Interviewer: What is the target, and where does the binder sit?

Designer: It is a DUF4265 domain-containing protein from Streptomyces, possibly just one domain of it. The site spans several strands and loops, mixing acidic, basic and hydrophobic side chains. The structures are computed, and every effect reported is a model's judgement of the interface, not a measurement.

Interviewer: The target sequence is: MTNPEGPYVKVHFRLETEDDWPPASVESLWAVDQGDGTARLDNIPWFVRGIACGDIVATEPDEEGMRWAGEVVRRSEHRTIRLIVLRDGGSGAARQGVINAFHDLGAYGEGIERFGMVALDVPPTADLSKVQRPLNHGLAKEWWDMEEGCITAQWRATSAG

The starting 85-residue minibinder is: EKSEEEEEEEEIEKYLKYLEKLKEELYEKKRKNTKSEEEREELRKAMFKVFGLYDYLLDRLKNGGGKSKKSRGHSDVQLKLPFLQ

Predicted complex (target, then binder):
């Protein structure tokens, strides 16, 4: 075995569009082939719901060899949060500032290119109150709006209290 | 005689003008501090749709259609126009 993280494959998710959103029919994530018909996701999902980085999903190849995602076989307990950054006109600098600030808090972020948005991955090791408090503060300050792409019971319990 | 590309750009520009009006309306609704949780949730969904589509379509006019920039480091999406199936 020459690649401890490999082999890498693409796994495709069909997206459901409601009222023209999102403007995409398929989202493809890089994943690590597990060798048993499953794959461990290695990207932050941008649009697919109920899926997080690190989740292991079943895969179903089609006649052309494209791997389509099936059910989640094992949840990673990562959370996927999406933000529309509103402060400072939603500039690229403002988005990068958000990414950097949450990285310092243990959440990994990237820009959702072309959409003026930020995707955050909150790993199971993150201190949830350290992530949730700034998220809620920014919501109250109208610094961004927030969508929960995939959350855990632990996340729900702490946000309700 | 217009090409398909020119017709597409004209449709995008019309949609952008419509979305600009919606963005102003959404900001006004947000300022008025909606009362119910259902109203806040619907506003949140509208914010993502309207602002996301606006940025996407504006980018499409400047940089053309198709897939987002690829790398192993992030997600890849098969993009489409909202007025096409």
């Amino acid at each position: 075995m020459t690649n401890p993280e490999g082999p890498y494959v693409k796994v495709h998710f069909r997206l459901e569009t409601e009222d023209d959103w999102p403007p995409a029919s398929v989202e493809s994530l890089w994943a690590v082939d597990q060798g048993d018909g499953t794959a461990r996701l290695d990207n932050i999902p941008w649009f697919v719901r109920g899926i997080a980085c690190g989740d292991i999903v079943a895969t179903e190849p089609d006649e052309e060899g494209m791997r389509w995602a099936g059910e989640v076989v094992r949840r990673s307990e990562h959370r996927t949060i999406r933000l529309i950054v509103l402060r400072d006109g939603g500039s690229g600098a403002a988005r990068q500032g958000v990414i950097n600030a949450f990285h310092d808090l243990g959440a990994y972020g990237e820009g959702i290119e072309r959409f003026g948005m930020v995707a955050l991955d909150v790993p199971p090791t993150a201190d949830l109150s350290k992530v949730q408090r700034p998220l809620n503060h920014g919501l109250a300050k109208e610094w961004w709006d927030m969508e929960e792409g995939c959350i855990t019971a632990q996340w729900r319990a702490t946000s309700a209290g | 005689e217009k090409s398909e590309e020119e017709e597409e750009e004209e449709e995008i520009e019309k949609y952008l003008k419509y979305l600009e009006k919606l963005k102003e309306e959404l900001y006004e609704k947000k300022r008025k501090n909606t009362k119910s949780e259902e109203e806040r949730e619907e506003l949140r969904k509208a914010m993502f749709k309207v602002f996301g589509l606006y940025d996407y379509l504006l980018d499409r006019l400047k940089n053309g259609g198709g897939k987002s920039k690829k790398s192993r480091g992030h997600s890849d999406v098969q993009l489409k126009l909202p007025f096409l199936q």

How do they meet?

Designer: The binder's second helix lies against target Trp21, Ile84 and Phe115, and its long tail runs alongside the target strand around Val26. Each design is compared with the parent sequence, meaning the best so far.

Interviewer: Is it correct that p.Leu53Ile is predicted to outperform the starting sequence?

Designer: No, it underperforms badly. Leu53, in the second helix, rests on target Trp21 and Pro23, whereas the variant has no reliable placement. Isoleucine branches right beside the backbone, which may suit neither the helix nor this surface.

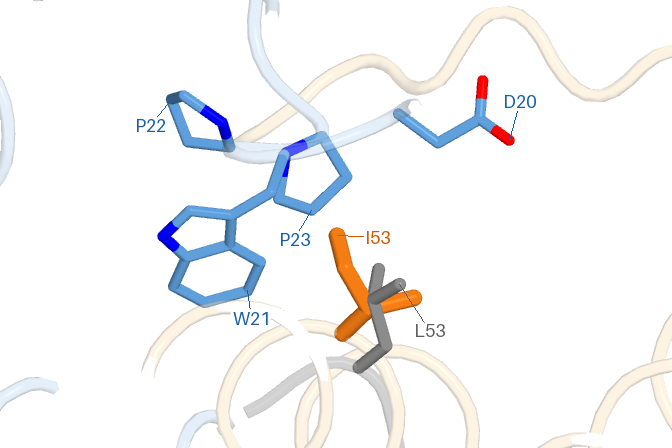
Binder p.Leu53Ile, overlaid on the parent's pose near target Trp21 and Pro23, with the old side chain gray, the new one orange and target residues blue. The close-ups each come from a single predicted structure, whose polar contacts are dashed; the text counts only contacts that most of the models share.

Interviewer: Is p.Phe51Arg predicted to be an improvement?

Designer: Yes, and it becomes the parent sequence. Phe51, in the same helix, lies against target Ile84 and Leu86. Arginine keeps those contacts and adds a salt bridge to target Asp145, while binder Lys30 switches from that aspartate to target Glu142. A long stem with a charged tip probably suits a hydrophobic patch bordered by acid.

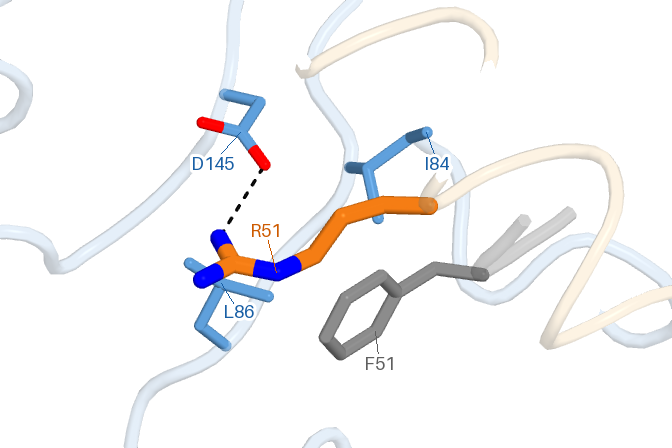
Binder p.Phe51Arg with target Ile84, Leu86 and Asp145.

Interviewer: Does p.Lys80Pro help or hurt predicted binding?

Designer: It hurts greatly. In the tail, Lys80 hydrogen-bonds to target Thr17, touches target Ala24 and pairs backbones with target Pro23. Proline holds none of these, and the binder shifts. Its missing backbone amide hydrogen and rigid ring plausibly disrupt the pairing.

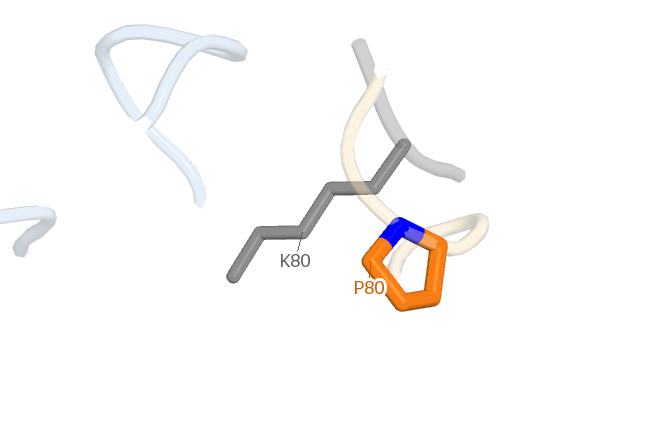
Binder p.Lys80Pro, with the old binder overlaid on the new pose and no target residue close enough to show.

Interviewer: Would it be correct to say p.Met47Asn beats the parent sequence in the model?

Designer: No, they are on par, so the parent stays. In this parent, Met47 on the second helix only grazes target Asp145, as does asparagine. The position seems to contribute little.

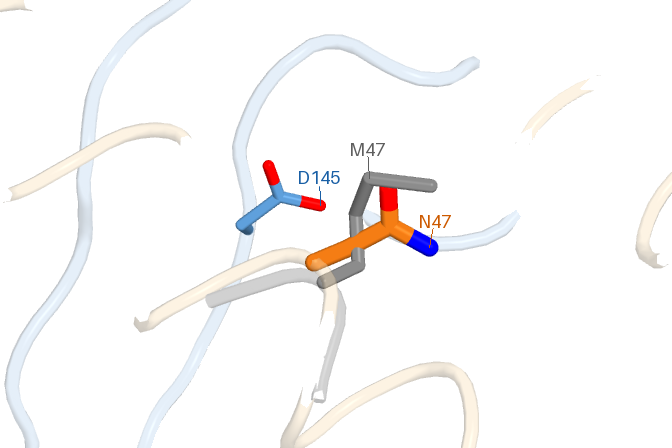
Binder p.Met47Asn beside target Asp145.

Interviewer: Is p.Gln78Asp expected to improve binding?

Designer: Yes, and it is carried forward. Gln78, in the tail, pairs its backbone with target Ser25 and Val26. Aspartate keeps the Val26 pairing and uses its side chain to hydrogen-bond to the backbone of both. A short hydrogen-bond acceptor likely suits this exposed strand edge. Binder Ser75 also gains contacts with target Glu27 and Trp46, though Lys80 loses its bond to target Thr17.

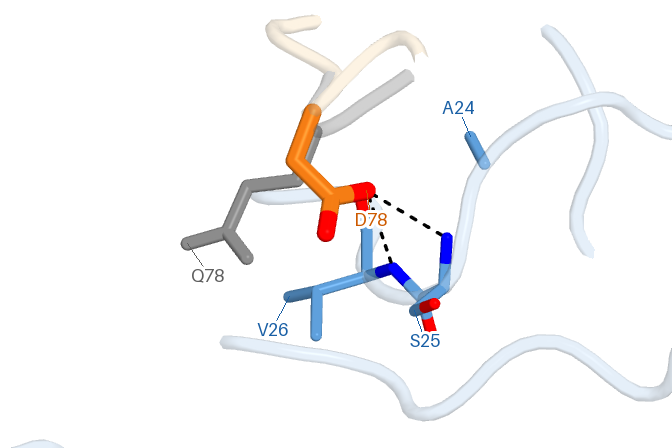
Binder p.Gln78Asp with target Ala24, Ser25 and Val26.

Interviewer: In the prediction, does p.Leu19Tyr help or hurt?

Designer: It hurts, and is not kept here. Leu19, in the first helix, has no lasting contact with the target. Tyrosine hydrogen-bonds to target Asp20, but binder Tyr15 loses its own bond to that residue. This exchange doesn't obviously explain the decline.

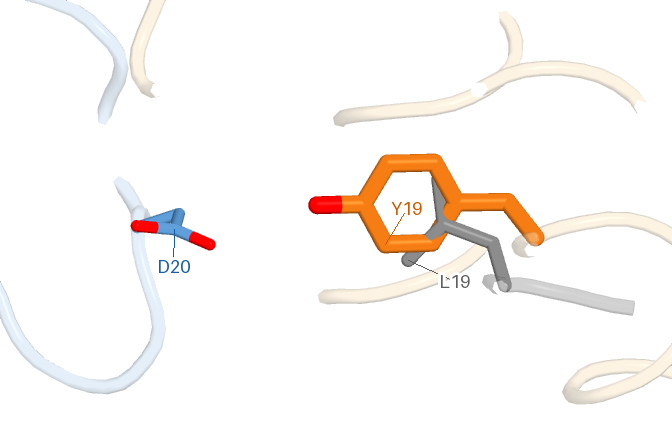
Binder p.Leu19Tyr beside target Asp20.

Interviewer: Is it correct that p.Lys30Gln, p.Phe48Lys and p.Leu79Ala together strengthen predicted binding?

Designer: No, the design falls far short. In the parent, Lys30 forms a salt bridge with target Glu142, Phe48 nestles among target Trp21, Ile84, Met117 and Met146, and Leu79 touches target Arg114 and Phe115. The model cannot place the variant confidently. Putting a charge in Phe48's largely hydrophobic surroundings is a likely cost, but no mutation is isolated.

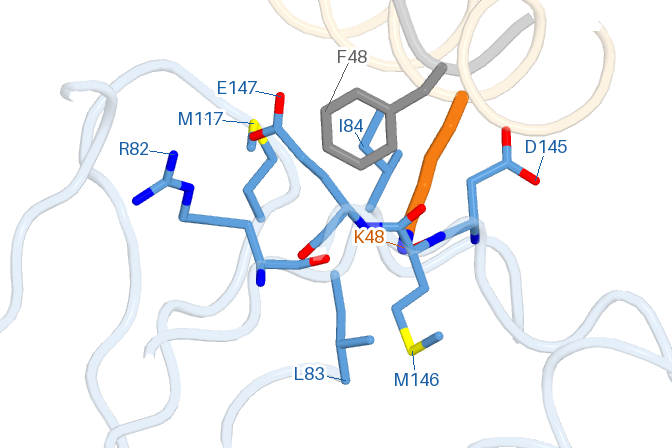
Binder p.Phe48Lys, overlaid on the parent's pose near target Ile84, Met117 and Met146.

Interviewer: Are p.Ser68Asp, p.Asp78Phe and p.Pro82Leu together a predicted improvement?

Designer: No, a large step backward. These tail residues respectively skim target Glu113 and Arg114, bond to the target strand edge, and lean on target Asp20. The variant finds no convincing pose. Phenylalanine cannot make Asp78's side-chain hydrogen bonds, though either other mutation could also matter.

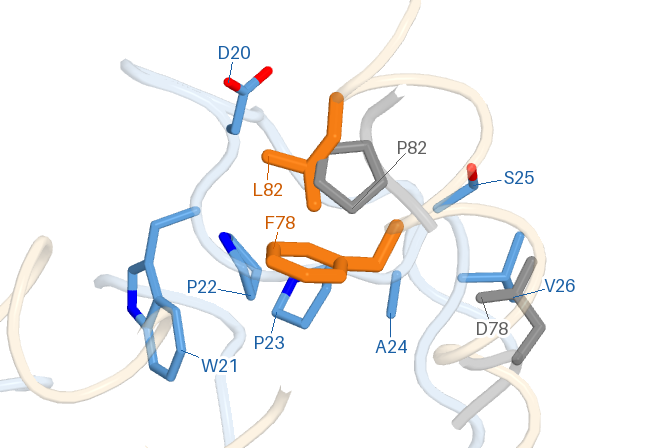
Binder p.Asp78Phe and p.Pro82Leu, overlaid on the parent's pose along target Asp20 to Val26.

Interviewer: Do p.Leu53Ala, p.Asp55Phe and p.Asp78Asn help or hurt in the model?

Designer: Neither, so the parent stays. Ala53 gives up most of leucine's packing and just brushes target Trp21. Phe55 settles against target Ile84 and Phe115, where aspartate made little contact. Asn78 still bonds to the backbone of target Ser25 and Val26, suggesting that a negative charge is not essential there. Gains and losses may be cancelling.

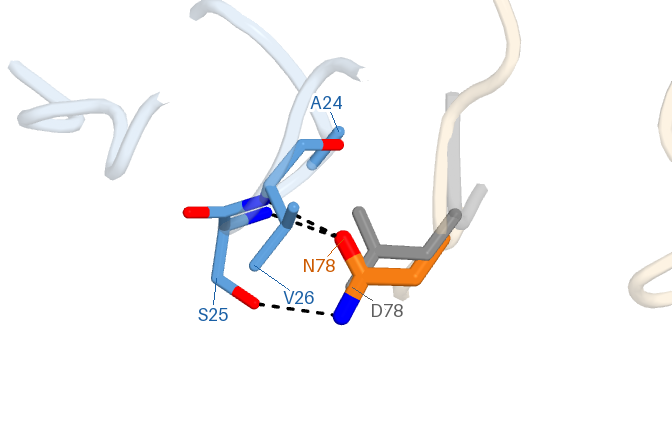
Binder p.Asp78Asn with target Ala24, Ser25 and Val26.

Interviewer: Is it correct that a design with p.Phe48Leu, p.Leu53Asn and p.Asp78Ile is predicted to outperform the parent sequence?

Designer: No, it underperforms severely, and its placement is uncertain. It removes the aromatic ring beside target Ile84 and Met146, puts a polar group where leucine met target Trp21, and takes away the side chain that bonds to the target strand edge. Any of these could contribute.

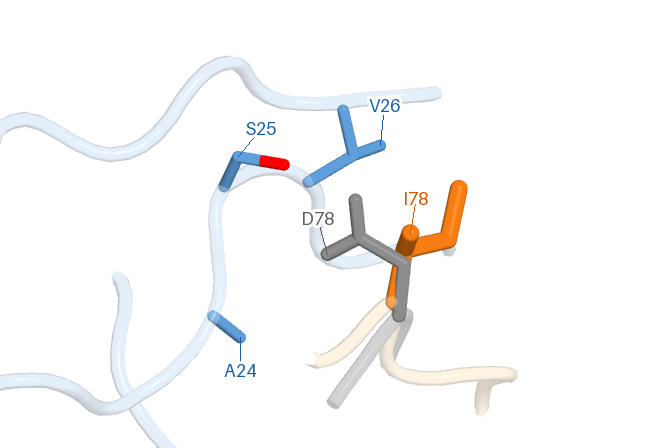
Binder p.Asp78Ile with target Ala24, Ser25 and Val26.

Interviewer: Is p.Phe83Trp expected to be an improvement?

Designer: No, it is roughly equal and is not retained. Neither ring, near the tail's end, stays in contact with the target. Binder Gln85 picks up contacts with target Asp20 and Pro23, without evident benefit.

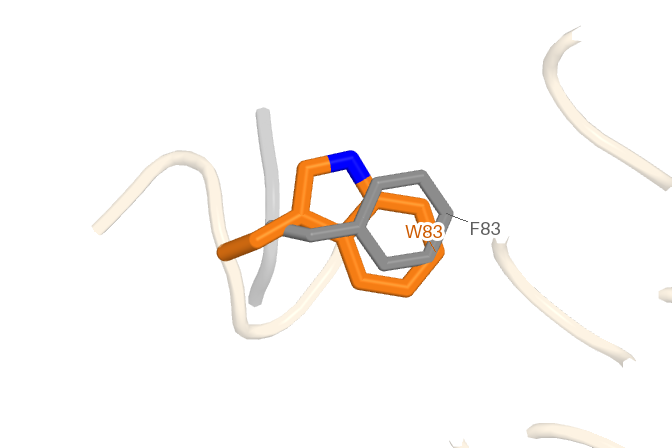
Binder p.Phe83Trp, with no target residue close enough to show.

Interviewer: Does p.Lys49Leu help or hurt computed binding?

Designer: It hurts badly. Lys49, in the second helix, lies on target Trp21 and forms salt bridges with target Glu18 and Asp19. With leucine, no dependable pose emerges, probably because it has no charge to offer this acidic loop.

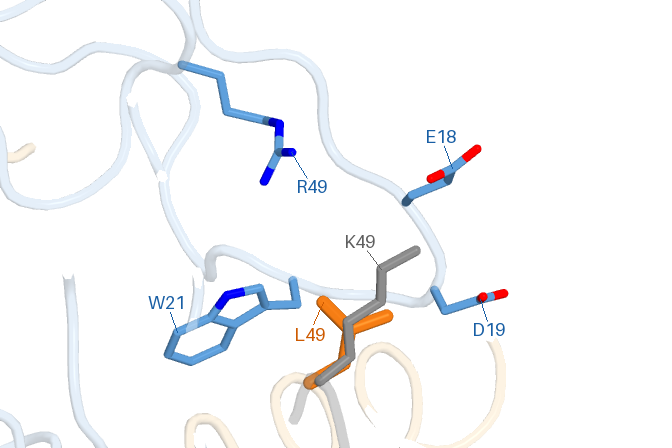
Binder p.Lys49Leu with target Glu18, Asp19, Trp21 and Arg49.

Interviewer: Is it correct to expect p.Lys49Met to outperform the parent sequence?

Designer: No, it too is predicted to do far worse. Methionine is long and unbranched like lysine and still rests on target Trp21, but the salt bridges are gone. Together with the leucine result, this points to the positive charge as what matters.

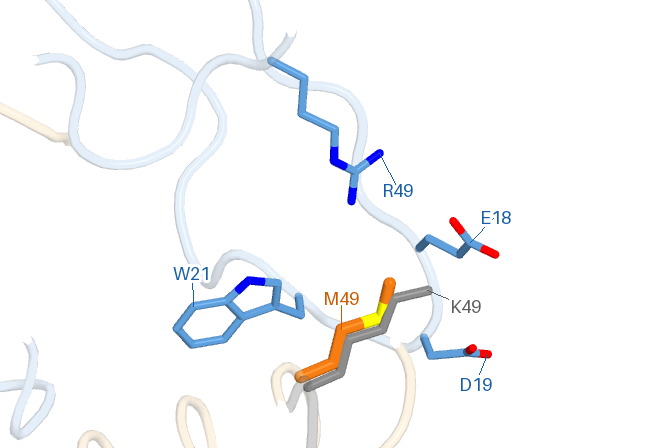
Binder p.Lys49Met with target Glu18, Asp19, Trp21 and Arg49.

Interviewer: Is p.Leu53Gln a predicted improvement?

Designer: No, a step backward. Glutamine still touches target Asp20 and Trp21 and adds a hydrogen bond to the backbone of target Asp19, but loses leucine's contact with target Pro23. Since isoleucine also fares poorly, and alanine is tolerated alongside other mutations, fit seems to count for more than hydrophobicity alone.

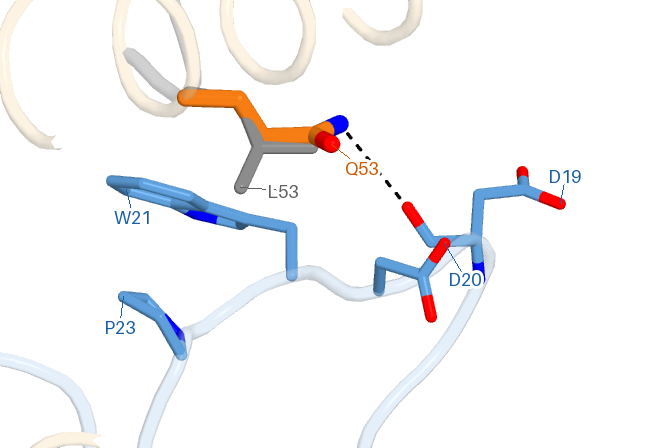
Binder p.Leu53Gln with target Asp19, Asp20, Trp21 and Pro23.

Interviewer: Does the model say p.Asp76Glu helps or hurts?

Designer: Neither, and the parent stays. At this tail position, both acids form a salt bridge with target Lys10 and pair backbones with target Ser28. The extra length is apparently easy to accommodate.

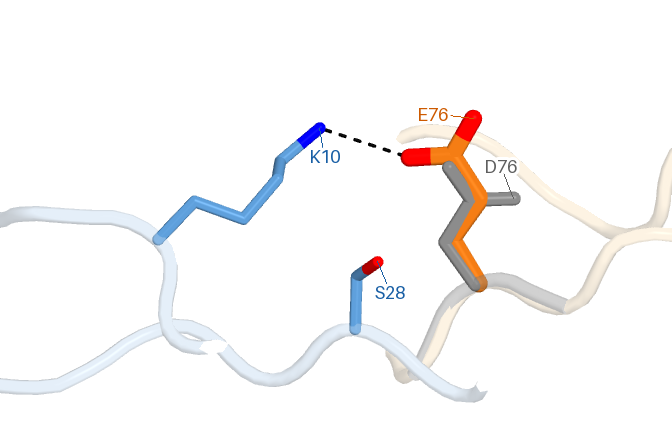
Binder p.Asp76Glu with target Lys10 and Ser28.

Interviewer: Is it correct that p.Asp59Asn, p.Gly64Ser and p.Pro82Glu together give better predicted binding?

Designer: No, the design underperforms. Asn59, in the second helix, trades a salt bridge with target Arg114 for a hydrogen bond to the backbone of target Glu113. Ser64 loses glycine's backbone bond to that arginine, and Glu82 loses proline's contact with target Asp20. A looser hold on Arg114 may be responsible, but the effects cannot be separated.

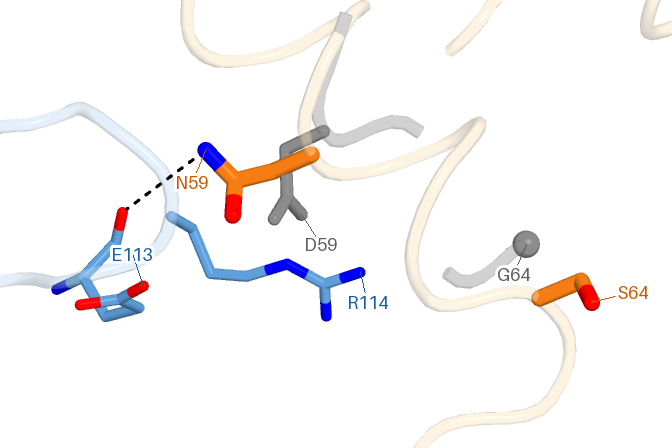
Binder p.Asp59Asn and p.Gly64Ser with target Glu113 and Arg114.

Interviewer: Are p.Leu19Tyr, p.Asp55Asn and p.Gly65Pro together predicted to be an improvement?

Designer: Yes, and all three enter the parent sequence. Asn55 rests against target Phe115 and hydrogen-bonds to its backbone; unlike a charged aspartate, its amide can donate a hydrogen bond. Pro65 makes a backbone bond to target Arg114, which glycine hardly reached, and may stiffen the loop. Tyr19 again takes over from binder Tyr15 at target Asp20. Because that mutation hurts alone, the gain plausibly comes from the others, though neither is isolated.

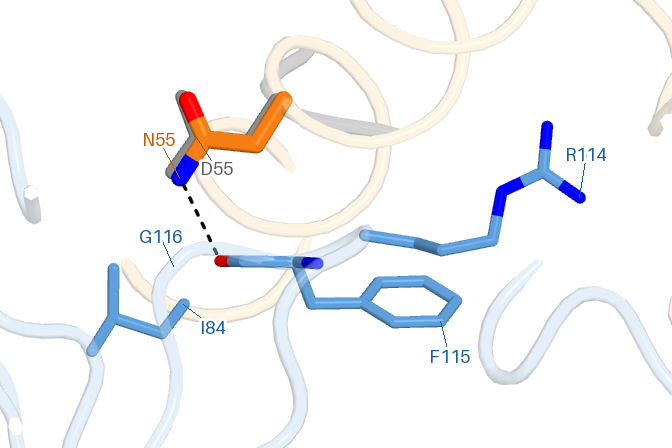
Binder p.Asp55Asn with target Ile84, Arg114, Phe115 and Gly116.

Interviewer: On this parent sequence, does p.Phe83Trp help or hurt predicted binding?

Designer: Neither, so it is left out. Tryptophan, like phenylalanine, makes no persistent target contact. Binder Gln85 gains hydrogen bonds to target Thr17 and Asp20 while Lys80 loses touch with target Ala24, so new contacts need not mean a better design.

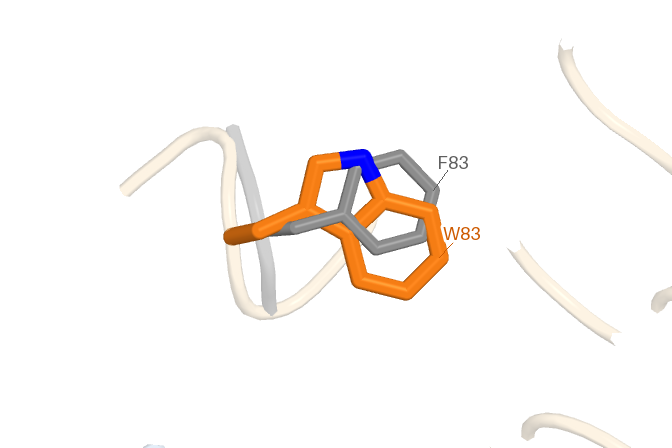
Binder p.Phe83Trp, with no target residue near enough to draw.

Interviewer: Which design is best overall?

Designer: The one carrying p.Leu19Tyr, p.Phe51Arg, p.Asp55Asn, p.Gly65Pro and p.Gln78Asp. Its interface is confidently modelled, and it is predicted to bind far better than the start.

Its sequence is: EKSEEEEEEEEIEKYLKYYEKLKEELYEKKRKNTKSEEEREELRKAMFKVRGLYNYLLDRLKNGPGKSKKSRGHSDVDLKLPFLQ

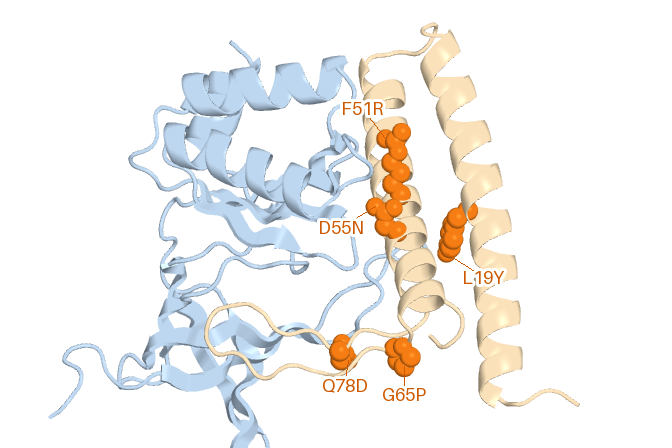
The final complex, with the target pale blue, the binder pale orange and side chains that differ from the start as orange spheres.

Interviewer: What does this target want from a binder?

Designer: On the binder's second helix, the predictions favor positive charges that also pack: Lys49 across target Trp21 toward Glu18 and Asp19, and Arg51 past target Leu86 toward Asp145. They favor leucine at 53, against target Trp21 and Pro23. Phe48 looks like the hydrophobic anchor, though it is never mutated alone. Results from combined mutations also support Asp59, Gly64 and Pro65 around target Arg114, and Asn55 at target Phe115.

In the tail, they favor a backbone free to pair with the target strand, a short hydrogen-bond acceptor at 78, and either acid at 76 facing target Lys10. Binder positions 47 and 83 tolerate the changes tried. The predictions argue against an uncharged residue at 49, isoleucine or glutamine at 53, proline at 80 and, less certainly, hydrophobic side chains at 78.